Designing a nanobody against a Burkholderiales tail assembly chaperone

The target was a tail assembly chaperone from Burkholderiales: MSKIVLGSTPKKITKDLSFPLLDGTVGKIEVDFIYRTRKAFAEFIDDHLVKMRAESTAAIEALKAKVADGDDSAASVVTEAELTLTTLDGQADFIMASVSGWNLDVKFDRDAVEQLVDEVPQAATAIIQSYRAAMTEGRLGN

The starting nanobody, numbered sequentially like the target, was: QVQLVESGGGLVQAGGSLRLSCAASGSTDGIFIMGWYRQAPGKQRELVAAISTTGITIYADSVKGRFTLSRDNAKNTVYLQMNSLKPEDTAVYYCNVQDFVSYWGQGTQVTVSS

Predicted starting complex, target first:
């Protein structure tokens, strides 16, 4: 049935994901991953790492400025919130670049992805980890 | 895909010192923030210190001047040197690393007796 054809890349890889929810039940989502060759995936990761490192540095500098202004009562809360918001944006960027569709009732777009990463972080984690595993499995044969 | 191994916790008298360490292994090339959080019984987890890949650090005000966070990029390890410990520092300390997702250590207990 499945022949390997060099020079032909699949357009997507559909995966069913499961993850625990806070109420102890199992959440499920089906996603369509965008296929990347090992070289394309390496570039994808490098580009996103450069962006995330720049954003995390900027977030820490902004938090330092707020603490220097003497708002000590909220320092650790502000620090945690800023780091969380940076992570949410980075996760949404990653998902928008790695997923082309899903089986949720809401249309797949940036707004829905931002809502997912905010409201269902377990799903976001499952999606990101599964994509990385799927694309790096092609490196096991080196 | 990142495994964290924490060490260095324990019981110490007020005024004493402890050094926590957290070694990250696995797919560590994507880590961009490493740090420590702590949680005392009945309280919410709070940030203690964090360090970016470029070495920029931030500390909670309650630990400034007493705690020093350092990072060994070759070993993917962070160290939290805790000096002048107070009973208020008693908590479970969690290593945290941030890739595109967040990874947490199992926690190490720090108890400061008066």
């Amino acid at each position: 049935m499945s022949k390997i054809v060099l020079g032909s890349t699949p357009k997507k890889i559909t995966k069913d994901l499961s993850f625990p929810l806070l109420d102890g039940t199992v959440g499920k989502i089906e996603v369509d991953f965008i296929y990347r060759t090992r070289k394309a995936f390496a570039e994808f990761i490098d580009d996103h790492l450069v962006k995330m490192r720049a954003e995390s540095t900027a977030a820490i500098e902004a938090l330092k400025a707020k603490v220097a202004d003497g708002d000590d009562s909220a320092a650790s809360v502000v620090t945690e919130a800023e780091l969380t918001l940076t992570t949410l944006d980075g996760q949404a960027d990653f998902i928008m670049a790695s997923v082309s569709g899903w089986n949720l009732d809401v249309k797949f777009d940036r707004d829905a992805v931002e809502q997912l990463v905010d409201e269902v972080p377990q799903a976001a984690t499952a999606i990101i980890q599964s994509y990385r595993a799927a694309m790096t499995e092609g490196r096991l044969g080196n | 895909q990142v495994q964290l191994v924490e060490s260095g916790g324990g019981l110490v008298q007020a005024g004493g010192s402890l050094r926590l360490s957290c070694a990250a292994s696995g797919s560590t090339d994507g880590i961009f923030i490493m740090g420590w959080y702590r949680q005392a019984p009945g309280k919410q987890r709070e940030l203690v210190a964090a360090i970016s890949t470029t070495g920029i650090t931030i500390y909670a005000d309650s630990v400034k001047g007493r705690f020093t966070l350092s990072r060994d990029n070759a070993k993917n390890t962070v160290y939290l040197q805790m000096n002048s410990l107070k009973p208020e520092d008693t908590a479970v300390y969690y290593c945290n690393v941030q890739d595109f997702v967040s990874y947490w250590g199992q926690g190490t207990q720090v108890t400061v007796s008066s």

All structures and binding outcomes here were computed, not measured.

The first trial put lysine in place of the binder's Gly30 and tyrosine in place of Phe100, and was predicted to be unfavorable for binding. Gly30 had grazed the target's Leu49, while Phe100 had nestled among its His48, Leu49, Met52 and Phe94. A hydroxyl may have suited that greasy patch poorly, but the variant could not be placed reliably, so the cause stayed open.

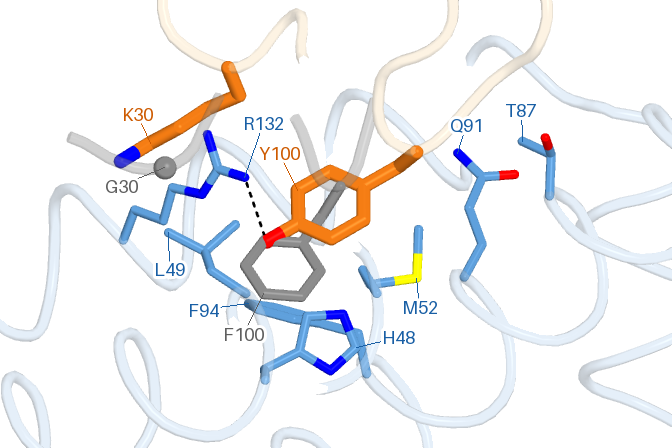
Lysine in place of Gly30 and tyrosine in place of Phe100, with old side chains gray, new ones orange, and target residues including Leu49, Phe94 and Arg132 blue. Here and below, any dashes link polar atoms that lie close in one sampled model; a bond that most other predictions lack is treated as absent in the text.

Threonine in place of Gly30 strengthened predicted binding. This CDR1 residue now rested against the target's Leu49 and hydrogen-bonded to its Arg132. Threonine's methyl and hydroxyl groups plausibly matched those nonpolar and charged neighbors. The variant became the working design.

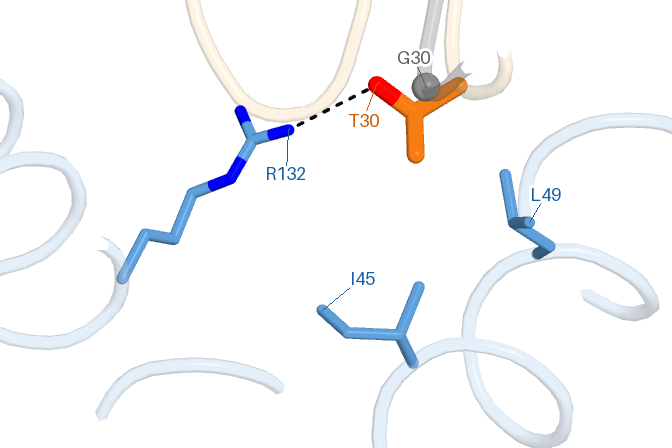
Threonine in place of Gly30, with the target's Ile45, Leu49 and Arg132.

Compared with the working design, a variant with leucine in place of Ile33, valine in place of Thr54 and phenylalanine in place of Ile58 ranked higher for predicted binding. In CDR2, the new ring kept the target's Leu63 and Lys64, gave up its Ile60 and reached its Val67 and Val78. The binder's Leu33 made less contact than isoleucine had, and position 54 remained peripheral. Wider hydrophobic coverage may have helped, though no mutation was tested alone. All three were kept.

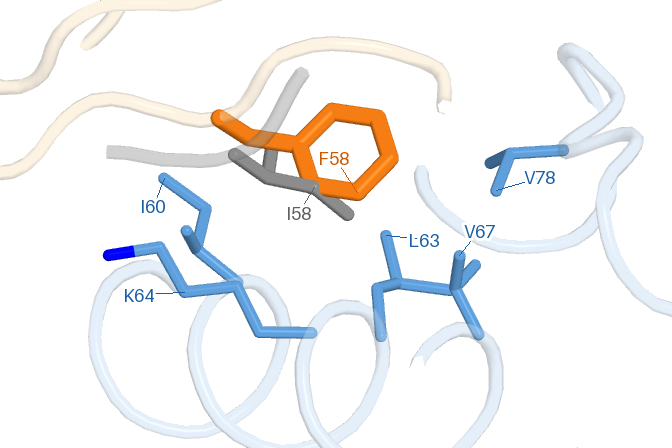
Phenylalanine in place of Ile58, with the target's Leu63, Lys64, Val67 and Val78.

In the modelled complex, a variant with tyrosine in place of Phe32 and threonine in place of Ile56 bound about as favorably as the working design. Tyr32 retained the target's Met52, Arg53 and Ser56 and added Leu49, while Thr56 sat closer to the target's Ile60 and Glu61. The binder's Phe100 lost touch with the target's Arg132, perhaps offsetting those gains. Neither mutation was kept.

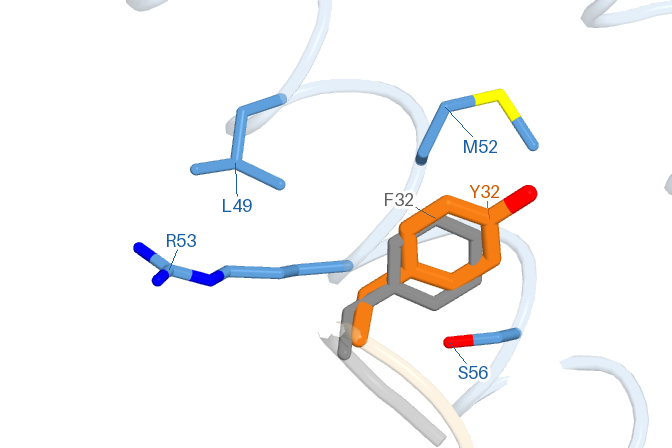
Tyrosine in place of Phe32, with the target's Leu49, Met52, Arg53 and Ser56.

With glutamate in place of Phe100 and serine in place of Tyr103, both in CDR3, predicted binding went down sharply. Glutamate hydrogen-bonded to the target's His48 but abandoned its Ile45, Leu49 and Met52, and serine lost tyrosine's hydrogen bond to the target's Gln129. Burying a charge among hydrophobic residues is usually costly, although either mutation could have caused the drop.

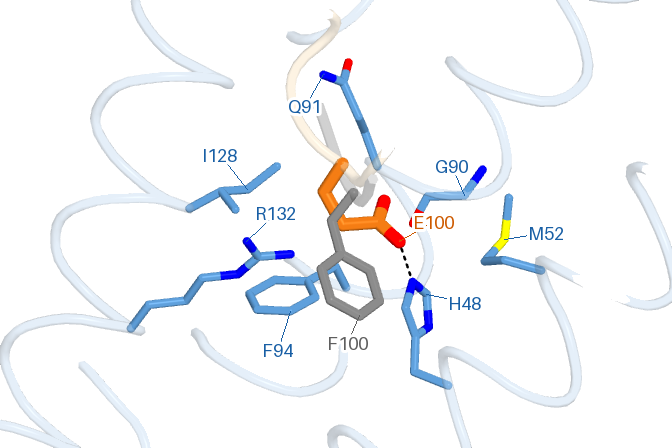
Glutamate in place of Phe100, with the target's His48, Gln91, Phe94 and Ile128.

Next came tyrosine in place of Phe32 with methionine in place of Ser52, and predicted binding improved over the working design. Serine had only brushed the target's Ile60, whereas the long, flexible methionine lay along its helix at Arg53, Ser56, Thr57 and Ile60. Tyr32 again added the target's Leu49. Its earlier neutral showing pointed toward methionine as the cause, but that trial had included another mutation too. Tyrosine and methionine were both carried forward.

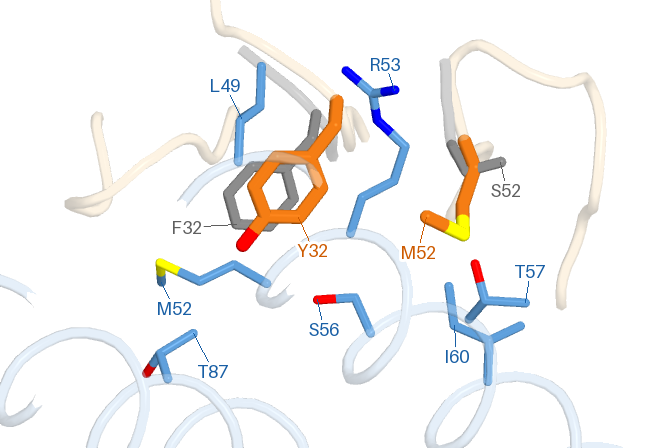
Tyrosine in place of Phe32 and methionine in place of Ser52, with the target's Leu49, Arg53, Ser56, Thr57 and Ile60.

Leucine in place of Ile56 with asparagine in place of Phe58 was predicted to be strongly unfavorable. Leucine settled against the target's Thr57, Ile60 and Lys64, but asparagine surrendered the ring's packing against its Leu63, Lys64 and Val67. A small polar side chain was probably a poor cover for that surface.

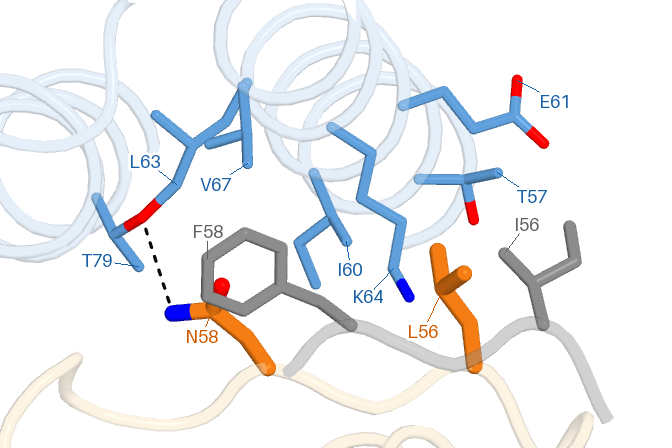
Leucine in place of Ile56 and asparagine in place of Phe58, with the target's Ile60, Leu63, Lys64 and Val67.

Isoleucine in place of Tyr103 greatly weakened predicted binding. Tyrosine had hydrogen-bonded to the target's Gln129, while isoleucine, shorter and lacking a hydroxyl, found no lasting partner. As a lone mutation, it showed how much this position mattered despite its modest contact.

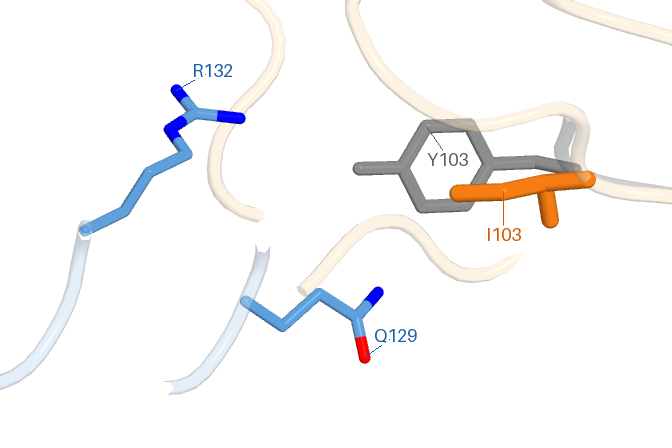
Isoleucine in place of Tyr103, with the target's Gln129 and Arg132.

Against the working design, a variant with aspartate in place of Thr30, phenylalanine in place of Leu33 and glutamine in place of Tyr103 ranked far lower for predicted binding. Aspartate turned the hydrogen bond with the target's Arg132 into a salt bridge, and position 33 stayed marginal. Glutamine, however, only skimmed the target's Gln129, and the binder's Met52 and Phe58 lost some of their usual packing. The new charge pair evidently could not rescue the combination.

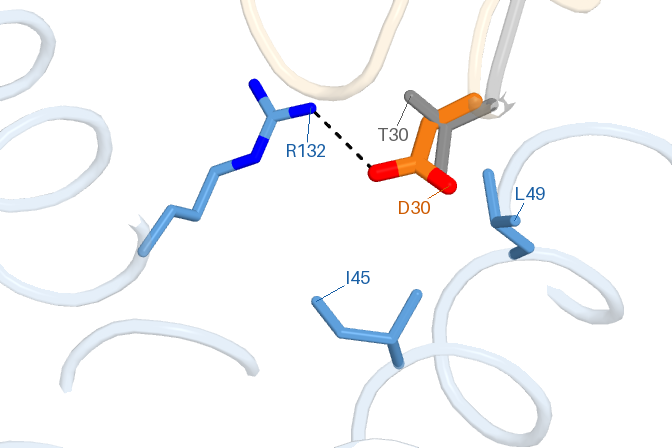
Aspartate in place of Thr30, with the target's Ile45, Leu49 and Arg132.

With glycine in place of Thr53, predicted binding fell steeply. Neither residue held a consistent contact with the target, so direct interactions did not explain it. Yet the binder's Met52 came away from the target's Ile60, and Phe58 from the target's Lys64 and Val67. Glycine's flexibility may have unsettled CDR2.

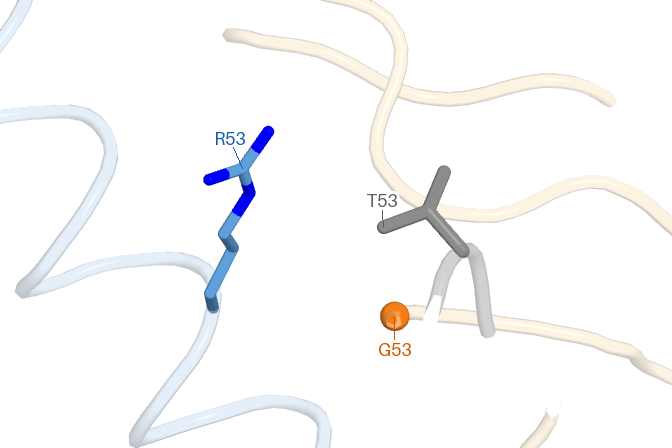
Glycine in place of Thr53, with the target's Arg53.

For alanine in place of Tyr103, computed binding deteriorated badly relative to the working design. The hydrogen bond to the target's Gln129 vanished again. The binder's Phe100 and Val101 also lost contact with the target's Met52 and Gln129, respectively, suggesting that tyrosine helped position CDR3.

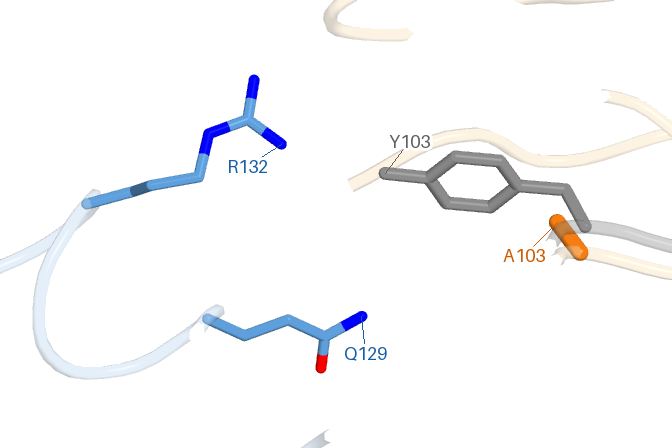
Alanine in place of Tyr103, with the target's Gln129 and Arg132.

In the modelled complex, a variant with glycine in place of Thr30 and valine in place of Phe58 bound far less favorably than the working design. Glycine lost the hydrogen bond to the target's Arg132, and valine met the target's Val78 instead of Leu63, Lys64 and Val67. The whole binder shifted and its Tyr32 lost much of its packing, perhaps because both anchoring side chains had shrunk together.

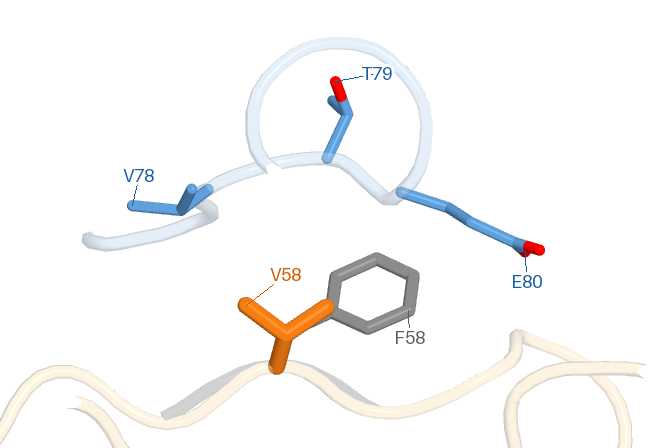
Valine in place of Phe58, with the old binder laid onto the new pose beside the target's Val78, Thr79 and Glu80.

Aspartate in place of Phe58 with tryptophan in place of Asp99 was predicted to be highly unfavorable. The first put a charge where a ring had covered the target's Leu63 and Val67, and the second removed the acid that had paired with its Arg132. Either could have hurt, but no trustworthy arrangement of the complex emerged to show how.

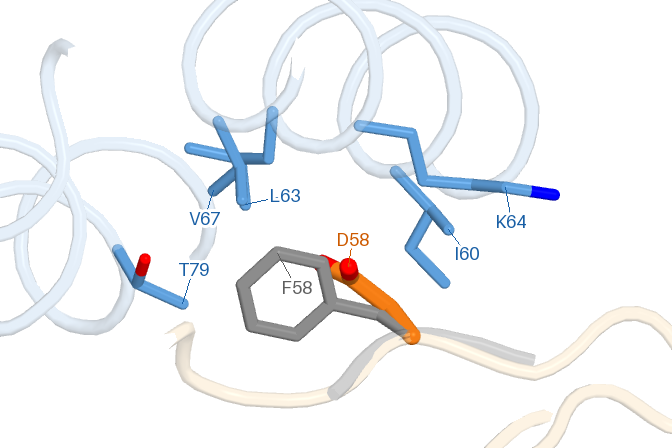
Aspartate in place of Phe58, with the variant laid onto the earlier pose beside the target's Leu63, Lys64 and Val67.

Tryptophan in place of the binder's Tyr32, threonine in place of its Met52 and valine in place of its Thr57 together weakened predicted binding. Tryptophan traded the target's Leu49 for Thr87, and threonine kept only the target's Ile60 from methionine's long footprint. With valine, a backbone hydrogen bond to the target's Lys64 disappeared. The losses suggested a looser fit along the helix, without singling out one mutation.

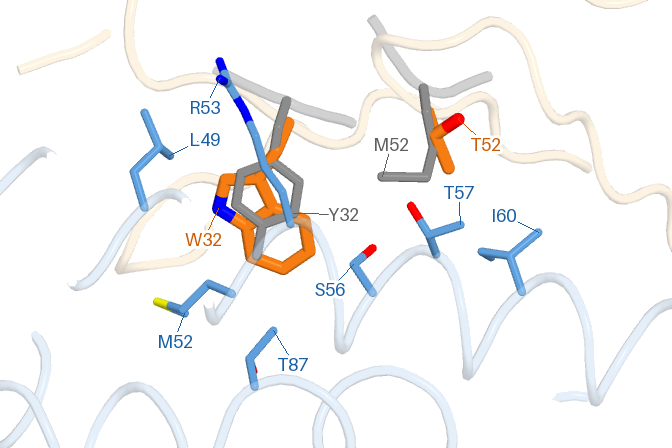
Tryptophan in place of Tyr32 and threonine in place of the binder's Met52, with the target's Leu49, Arg53, Ile60 and Thr87.

Set against the working design, tyrosine in place of Thr30 ranked lower for predicted binding. The ring leaned on the target's Ile45, Leu49 and Arg132 but lacked threonine's hydrogen bond to that arginine. Here a well-placed polar group seemed to be worth more than extra bulk.

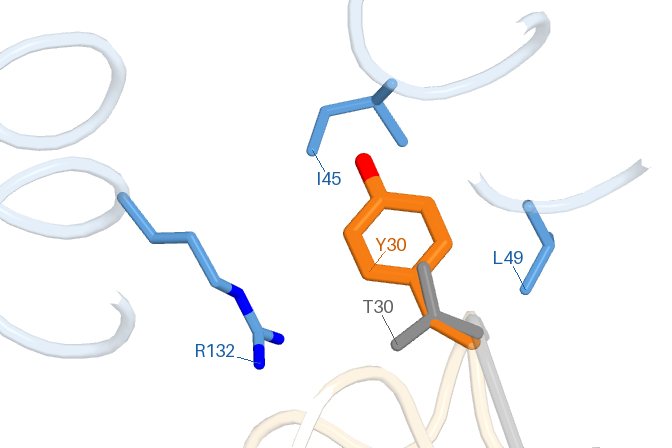
Tyrosine in place of Thr30, with the target's Ile45, Leu49 and Arg132.

The best design overall came from the sixth trial and carried Thr30, Tyr32, Leu33, Met52, Val54 and Phe58. It ranked far above the start for predicted binding, with a confidently modelled interface.

Its sequence was: QVQLVESGGGLVQAGGSLRLSCAASGSTDTIYLMGWYRQAPGKQRELVAAIMTVGITFYADSVKGRFTLSRDNAKNTVYLQMNSLKPEDTAVYYCNVQDFVSYWGQGTQVTVSS

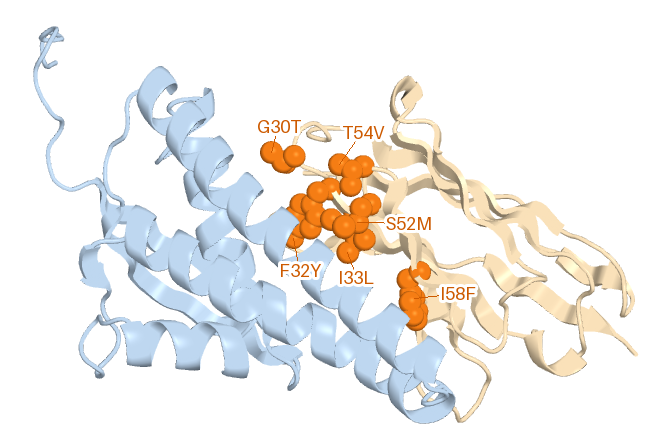
The whole final complex, with the target pale blue, the binder pale orange and the side chains that differ from the start as orange spheres.

The predictions favored a binder that laid large, mostly nonpolar side chains along the target's helices. Phe100 occupied the patch around the target's Leu49 and Phe94, Phe58 covered its Leu63 and Val67, and an aromatic ring at binder position 32 and methionine at 52 lined the stretch between. Polar contacts completed the fit: the binder's compact Thr30 and acidic Asp99 engaged the target's Arg132, and Tyr103 reached its Gln129.

Single mutations gave the clearest support to threonine at binder position 30, tyrosine at 103 and threonine at 53, which may have shaped its loop. The predictions argued against glycine at 53, a bulky ring at 30 and shorter replacements for Tyr103. Less directly, through combined mutations, they also disfavored small or charged residues at 58 and added polarity at 100.